# Reading a minibinder's interface with a Moraxella antidote protein

The surface covered by this binder combines aromatic side chains, acidic residues and a loop near the start of the target chain. It belongs to a putative addiction module antidote protein from Moraxella, shown here as what may be a single domain.

Target sequence: MKTPTEFNVFDYFDTDDEILDYLNDCYNDADERLFVSAIGHLMKKKGVAEVSRLTGLNRESLYKTINGTTSPSWDTMMRILKALDIGFTIKFNQHDACHAYNA

Starting binder, 78 residues: KRRIRRRLLRLLEFLVLNDPKMVEKAEEFAEMMTSAESKEELEKAIELGRELAKALSPDEAREFMRAFIFLLEEAEEQ

Backbone model:
């Protein structure tokens, strides 16, 4: 039984595509806290103990990331993403200069 | 239409990050948004959404309320 005081956006998505769309939306938002918060929500759904085991990071350290107490290092974030089976592709942001080269 | 709901959920997360005591209201709003299929259910969410919008900046509140109106109009079409 979950307490009613917890809000996890991923309780409201039905498909992996919706989860990925939301993650991309957060990553592209100007507020960098949104992506970190989204990753925190996914860690809670997978299970913090399981993520701790997969990453080698202790649970206290993971909760600091989940709660926004500290900004995670790049190494920490990459370990967490790997444990969640999340990858990303580097690309240039969309802008007219790229399309102009094809004109 | 599911994209608009996703946008509202992201704004709710942003709101909770800025004002953690609003967590219960954000959860209630999200439950109503994701389960509501009628105008009456969405109208009940309007009162809650107005309270949530007070915790947002003016630009964020406008984006939030515009997405709300869109979902309300969608419910009227059904």
């Amino acid at each position: 039984m979950k307490t009613p005081t917890e809000f996890n956006v991923f309780d409201y998505f039905d498909t992996d595509d919706e989860i990925l769309d939301y993650l991309n939306d957060c990553y592209n938002d100007a507020d960098e806290r949104l992506f970190v918060s989204a990753i925190g929500h996914l860690m809670k759904k997978k299970g913090v103990a399981e993520v701790s085991r997969l990453t080698g990071l202790n649970r206290e350290s993971l909760y600091k990331t989940i709660n926004g107490t500290t900004s995670p290092s790049w190494d920490t974030m990459m370990r967490i993403l790997k444990a969640l089976d999340i990858g990303f592709t580097i690309k240039f942001n969309q802008h007219d200069a790229c399309h102009a080269y094809n004109a | 239409k599911r994209r608009i709901r996703r946008r509202l959920l992201r704004l709710l997360e942003f709101l909770v990050l800025n004002d953690p005591k609003m967590v219960e209201k954000a959860e209630e709003f999200a439950e109503m948004m994701t389960s509501a299929e009628s105008k009456e259910e969405l109208e009940k969410a309007i009162e809650l959404g107005r309270e949530l919008a007070k915790a947002l900046s003016p630009d964020e509140a406008r984006e939030f309320m515009r997405a709300f109106i869109f979902l309300l109009e969608e419910a009227e079409e059904q």

Nothing here is measured in a lab: structures are predicted, and every effect is judged by computation. The binder meets the target through its first two helices. All mutations are in the binder, and each variant is built on and compared with the reference, the best design so far.

## 1. L9F + L12I + V23P

What does L9F + L12I + V23P do to the starting design?

The modelled interface deteriorates sharply, and no reliable pose emerges. In the reference, binder Leu9 lies against target Val9, Tyr12 and Phe13, binder Leu12 against target Phe7, and binder Val23 against target Thr5 and Glu6. A bulkier ring or branched isoleucine could disturb the packing of helix 1, while proline could distort helix 2.

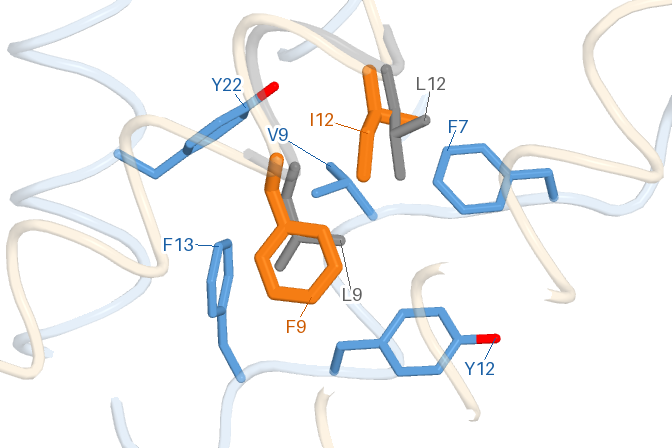
L9F and L12I are shown with target Phe7, Val9, Tyr12 and Phe13, with old side chains gray, new ones orange and target residues blue. The close-ups each come from a single predicted structure, whose polar contacts are dashed; a bond that most other predictions lack is treated as absent in the text.

## 2. V23A

How does V23A fare in helix 2?

The modelled interface is essentially unchanged. Alanine gives up valine's contacts with target Thr5 and Glu6 and only grazes target Phe7. Elsewhere, binder Arg5 and Glu27 gain hydrogen bonds to target Tyr12, which may offset the loss.

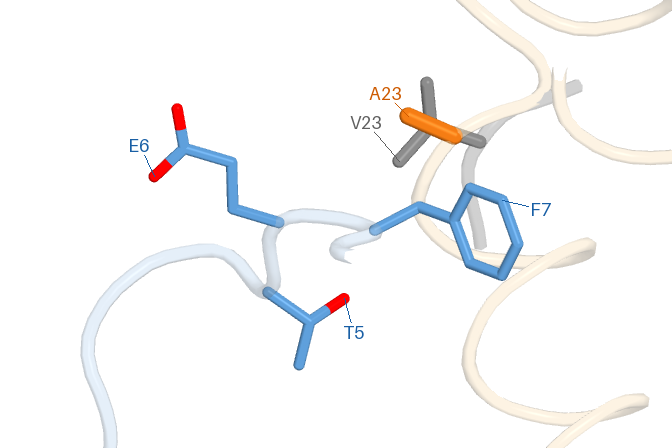
V23A is shown with target Thr5, Glu6 and Phe7.

## 3. R10F + L12N + E24T

What follows from R10F + L12N + E24T?

The modelled interface deteriorates severely, leaving the binder's placement uncertain. Phenylalanine cannot reproduce binder Arg10's salt bridges to target Asp25 and Asp29, and asparagine is a polar substitute for the leucine beside target Phe7. Binder Glu24, which rests on target Thr5, changes too, so the cause cannot be isolated.

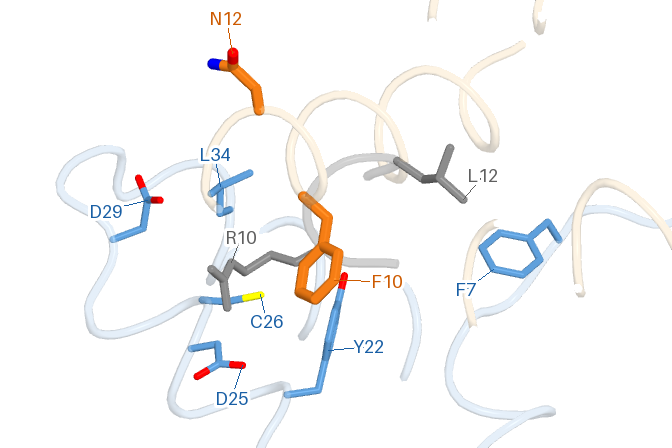
R10F and L12N appear with target Phe7, Tyr22, Asp25 and Asp29.

## 4. L12A + E27D + E31S

What happens when L12A + E27D + E31S shortens three side chains?

There is a large deterioration in the modelled interface, with no dependable pose. Binder Leu12 and Glu27 normally flank target Phe7, while binder Glu31 hydrogen-bonds to target Tyr12. Trimming them together may leave these rings too poorly covered.

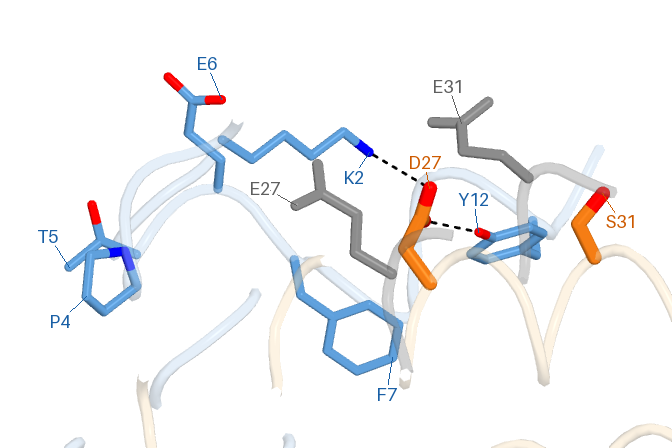
E27D and E31S are drawn near target Phe7 and Tyr12.

## 5. R6V + R10V + E27V

How do the valines of R6V + R10V + E27V affect the model?

The modelled interface holds about steady. Binder positions 6 and 10 lose their salt bridges, but both valines still touch target Tyr22, and binder Val27 keeps the contact with target Phe7. Binder Arg3 now pairs with target Asp25, possibly compensating for the missing arginines.

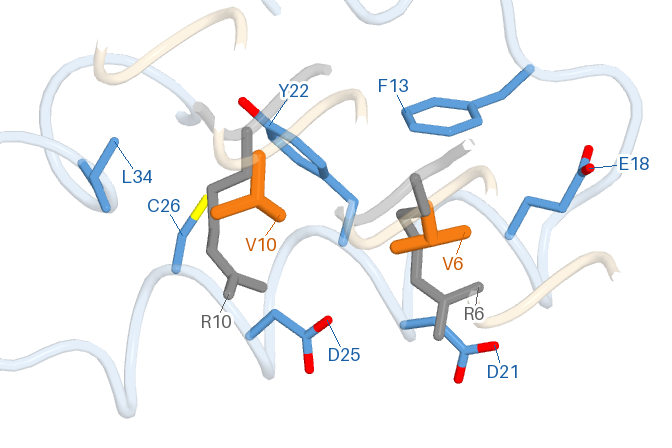
R6V and R10V are shown with target Glu18, Asp21, Tyr22 and Asp25.

## 6. L9A + E13K + V16I

What comes of L9A + E13K + V16I in helix 1?

The modelled interface deteriorates greatly, and the binder has no well-defined position. Alanine removes most of the side chain that meets target Val9, Tyr12 and Phe13. Lysine reverses the charge of binder Glu13, a hydrogen-bond partner of target Ser37 and His41. Either could outweigh enlarging binder Val16, which only brushes target Phe7.

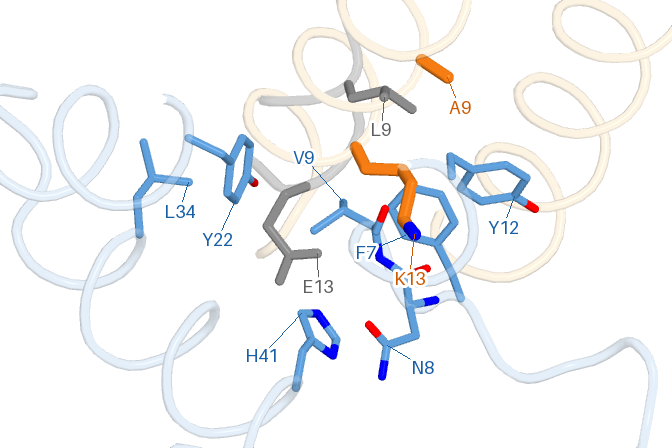
E13K and L9A, laid onto the reference pose, appear with target Val9, Tyr12, Leu34 and His41.

## 7. R6F + E13I + A30V

What is the effect of adding hydrophobic side chains through R6F + E13I + A30V?

Here the modelled interface deteriorates steeply, without a trustworthy pose. Binder Arg6 can no longer pair with target Asp25, nor can position 13 hydrogen-bond to target Ser37 and His41. Valine also adds bulk where binder Ala30 meets target Phe7 and Tyr12. Since variant 5 tolerates losing Arg6, that charge alone seems an unlikely explanation.

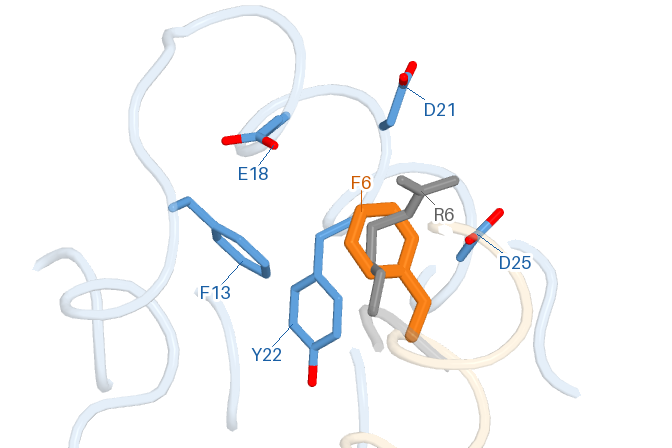
R6F is drawn with target Phe13, Asp21, Tyr22 and Asp25.

## 8. R5V + L12S + L17F

Where does R5V + L12S + L17F take the design?

The modelled interface deteriorates heavily, and no convincing pose is found. Valine removes the charge that pairs binder Arg5 with target Glu18, and serine offers target Phe7 little nonpolar surface. Phenylalanine may crowd the space that binder Leu17 fills against target Arg33, Leu34 and Ser37.

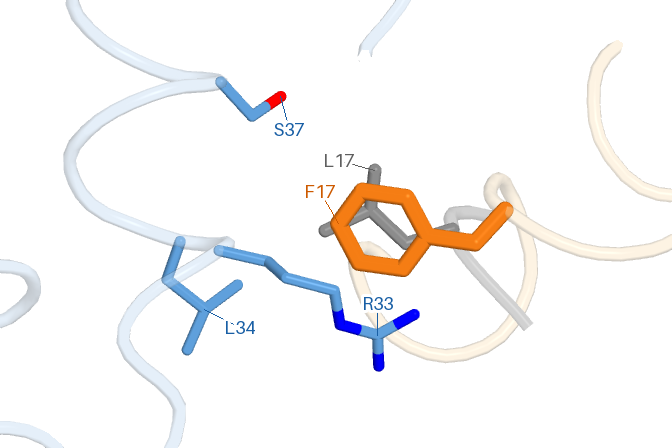
L17F, laid onto the reference pose, appears with target Arg33, Leu34 and Ser37.

## 9. F14L

What does F14L do in helix 1?

It leaves the modelled interface much as it is. Leucine retains phenylalanine's contact with target Asp31 and also reaches target Leu34. Pairing two leucines is chemically reasonable but brings no clear gain here, so the starting design remains the reference.

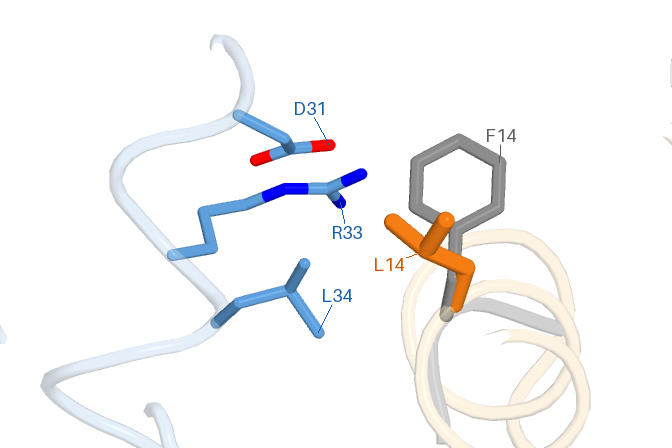
F14L is shown with target Asp31, Arg33 and Leu34.

## 10. E24H

How does the model respond to E24H in helix 2?

The modelled interface shows no appreciable change. Binder Glu24 rests on target Thr5, whereas histidine finds no lasting partner. Binder Glu13 also loses its packing against target Ser37. Neither contact appears essential.

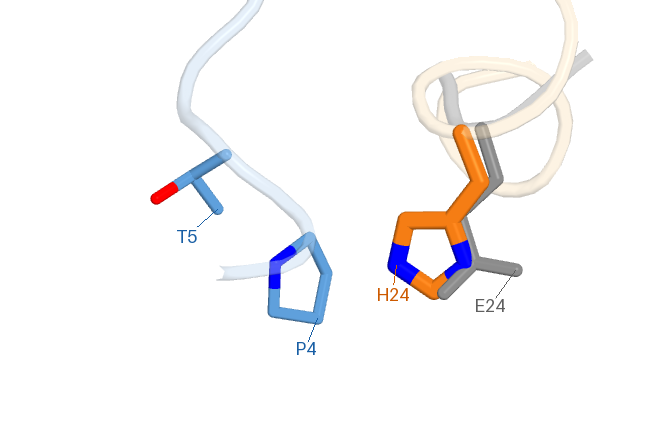
E24H is drawn near target Pro4 and Thr5.

## 11. K1G + E13S + E27D

What results from K1G + E13S + E27D?

The modelled interface improves, and this variant becomes the reference. Binder Ser13 trades glutamate's contacts with target Leu34, Ser37 and His41 for a hydrogen bond to target Tyr22. Binder Asp27 stays against target Phe7 and hydrogen-bonds to target Tyr12, while binder Glu31 loses its bond to that tyrosine. Position 1 has no persistent contact before or after. Short polar side chains may suit these tyrosines, although no single mutation can take the credit.

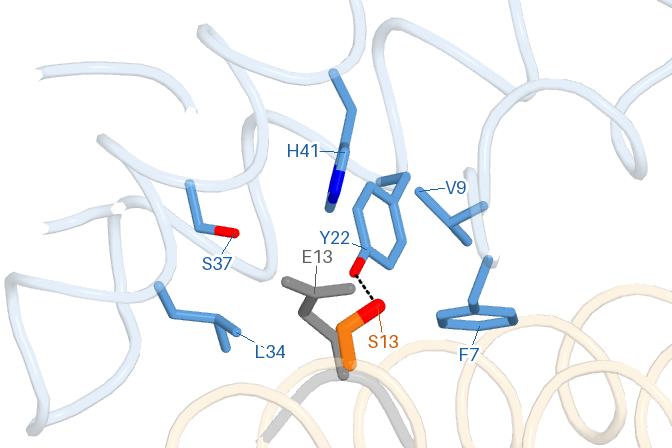
E13S is shown with target Tyr22, Leu34, Ser37 and His41.

## 12. R2K + R10E + F14N

How does R2K + R10E + F14N compare with the new reference?

The modelled interface deteriorates by a wide margin. Binder Glu10 still touches target Tyr22 and Leu34, but sets a negative charge near target Asp25 and Asp29, where arginine pairs with the latter. Repulsion is a plausible cause, given that neutral valine is tolerated in variant 5. Binder Lys2 also loses arginine's salt bridge to target Glu18, and binder Asn14 contacts target Leu34 instead of Asp31.

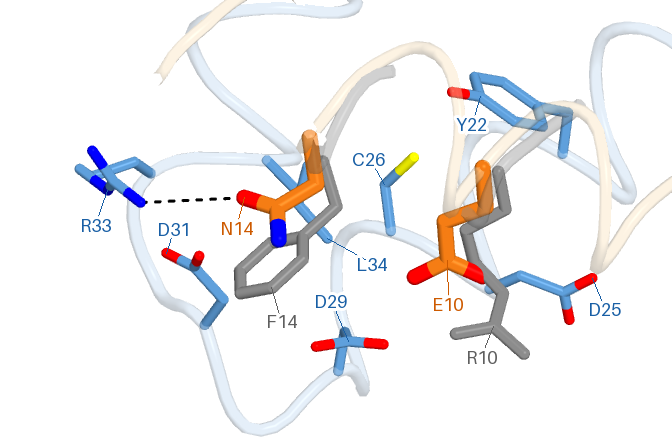
R10E and F14N appear with target Asp25, Asp29, Asp31 and Leu34.

## 13. F14L

What does F14L do in this background?

The modelled interface improves, so the mutation is carried forward. Binder Leu14 again keeps target Asp31 and adds target Leu34. These are the same contacts as in variant 9, so they do not explain the different outcome. Perhaps covering target Leu34 matters more now that binder position 13 no longer does so.

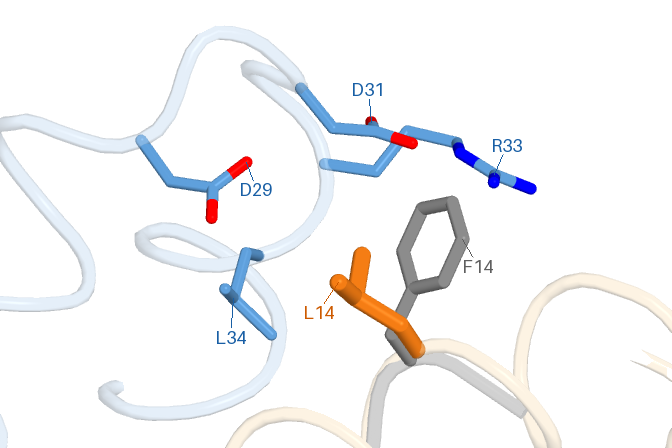
F14L is drawn with target Asp29, Asp31, Arg33 and Leu34.

## 14. E24G

What happens when E24G removes a side chain from helix 2?

The modelled interface deteriorates. Binder Gly24 replaces glutamate's packing against target Pro4 with a hydrogen bond between their backbones. Elsewhere, binder Arg5 gains a bond to the backbone of target Tyr12, and binder Leu9 loses contact with target Phe7. The new bonds may not repay the lost packing in this setting.

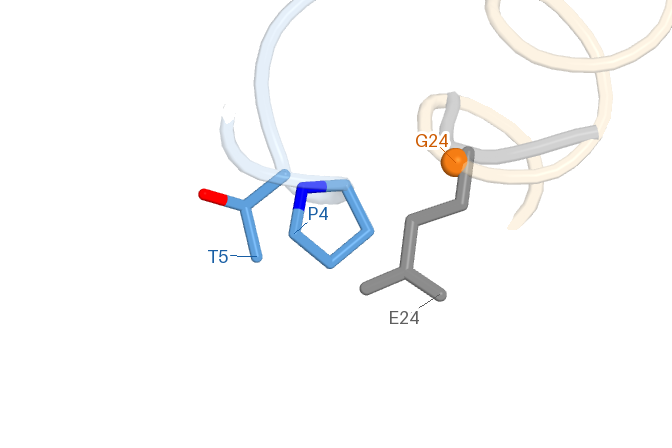
E24G is shown with target Pro4 and Thr5.

## 15. V23A + E24G + M33V

How does V23A + E24G + M33V fare, all within helix 2?

The modelled interface improves, making this the reference. Binder Gly24 again bonds to the backbone of target Pro4, while position 23 shifts from target Glu6 and Phe7 to Thr5 and Glu6. Two small neighbors may let the helix settle against the target loop, where glycine alone is insufficient. M33V could contribute indirectly, although that position makes no stable target contact with either residue.

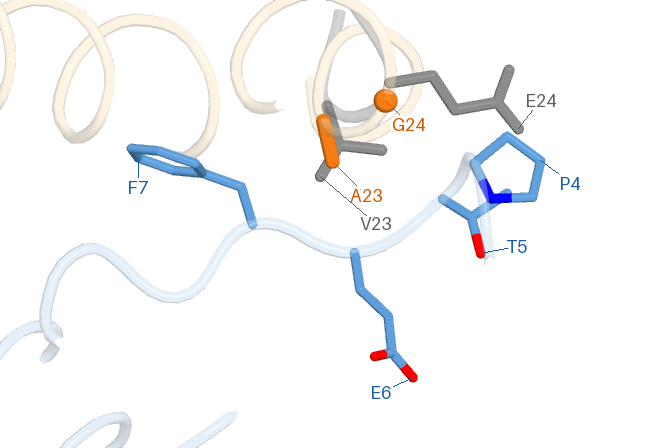
V23A and E24G appear with target Pro4, Thr5, Glu6 and Phe7.

## 16. D19Q + E31S + E47A

What is the effect of removing negative charges with D19Q + E31S + E47A?

The modelled interface stays about level, and the reference is kept. Binder Ser31 touches target Tyr12 as glutamate does, so a long acidic side chain seems unnecessary there. Binder positions 19, in a loop, and 47, in helix 3, have no regular target partner.

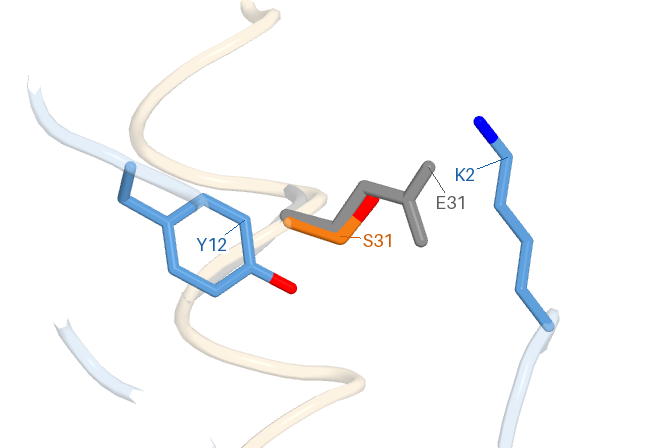
E31S is drawn with target Lys2 and Tyr12.

## 17. R5K + L12A + E43R

What follows from R5K + L12A + E43R?

A large deterioration appears in the modelled interface. Binder Lys5 gains contacts that arginine lacks in the reference: a salt bridge to target Glu18, packing on Phe13 and a hydrogen bond to the Tyr12 backbone. However, binder Ala12 offers target Phe7 less surface, binder Leu9 loses target Val9, and binder Glu60 comes near the like-charged target Asp31. Position 43 has no lasting contact. Poorer hydrophobic packing is a likely, though unisolated, cause.

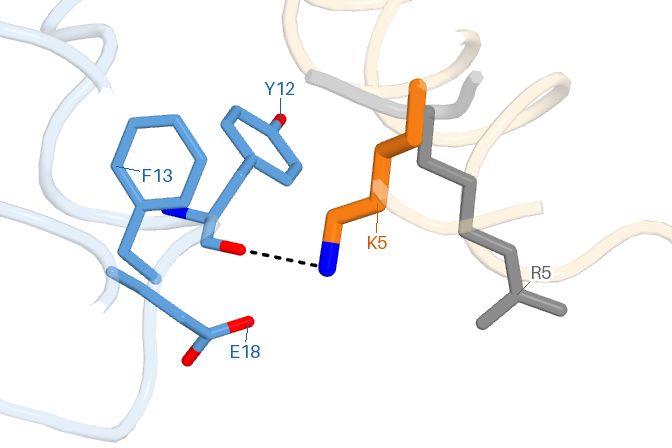
R5K is shown with target Tyr12, Phe13 and Glu18.

## 18. R2P + M65R + L71F

What does R2P + M65R + L71F do at the two ends of the binder?

The modelled interface deteriorates. Proline removes binder Arg2's faint contact with target Glu18, which binder Arg5 now pairs with. Positions 65 and 71, in helix 4, make no sustained target contact before or after. The contacts do not explain the decline, though an effect on the binder's own fold is possible.

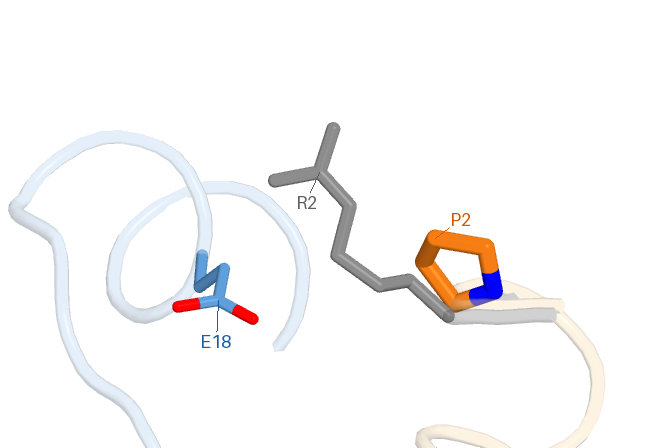
R2P is drawn near target Glu18.

## What the target asks of a binder

The best design is variant 15, carrying K1G + E13S + F14L + V23A + E24G + E27D + M33V. Its modelled interface is greatly improved over the start and is predicted with confidence.

Final binder: GRRIRRRLLRLLSLLVLNDPKMAGKADEFAEMVTSAESKEELEKAIELGRELAKALSPDEAREFMRAFIFLLEEAEEQ

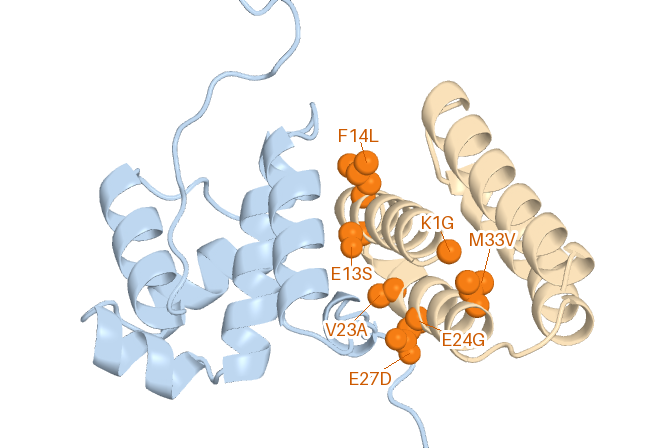
The final complex shows the target in pale blue, the binder in pale orange and side chains that differ from the start as orange spheres.

The predictions favor a leucine-rich face on helix 1. Binder Leu9 covers target Val9, Tyr12 and Phe13, binder Leu12 and Val16 meet target Phe7, and binder Leu14 and Leu17 share target Leu34. Every variant replacing Leu9, Leu12 or Leu17 fares much worse, though always alongside other mutations.

Binder Arg6 and Arg10 complement target Asp21, Asp25 and Asp29, although valines are tolerated in a variant where binder Arg3 supplies a salt bridge. The models also favor short polar side chains by the tyrosines: binder Ser13 at target Tyr22, and binder Asp27 at target Tyr12 and Lys2. Beside the target loop, they favor binder Ala23 and Gly24 together, tested with Val33.

The predictions argue against negative charge at binder position 10 and against glycine at 24 on its own. More tentatively, they discourage shrinking the leucines or introducing phenylalanine at binder positions 6, 9, 10 and 17.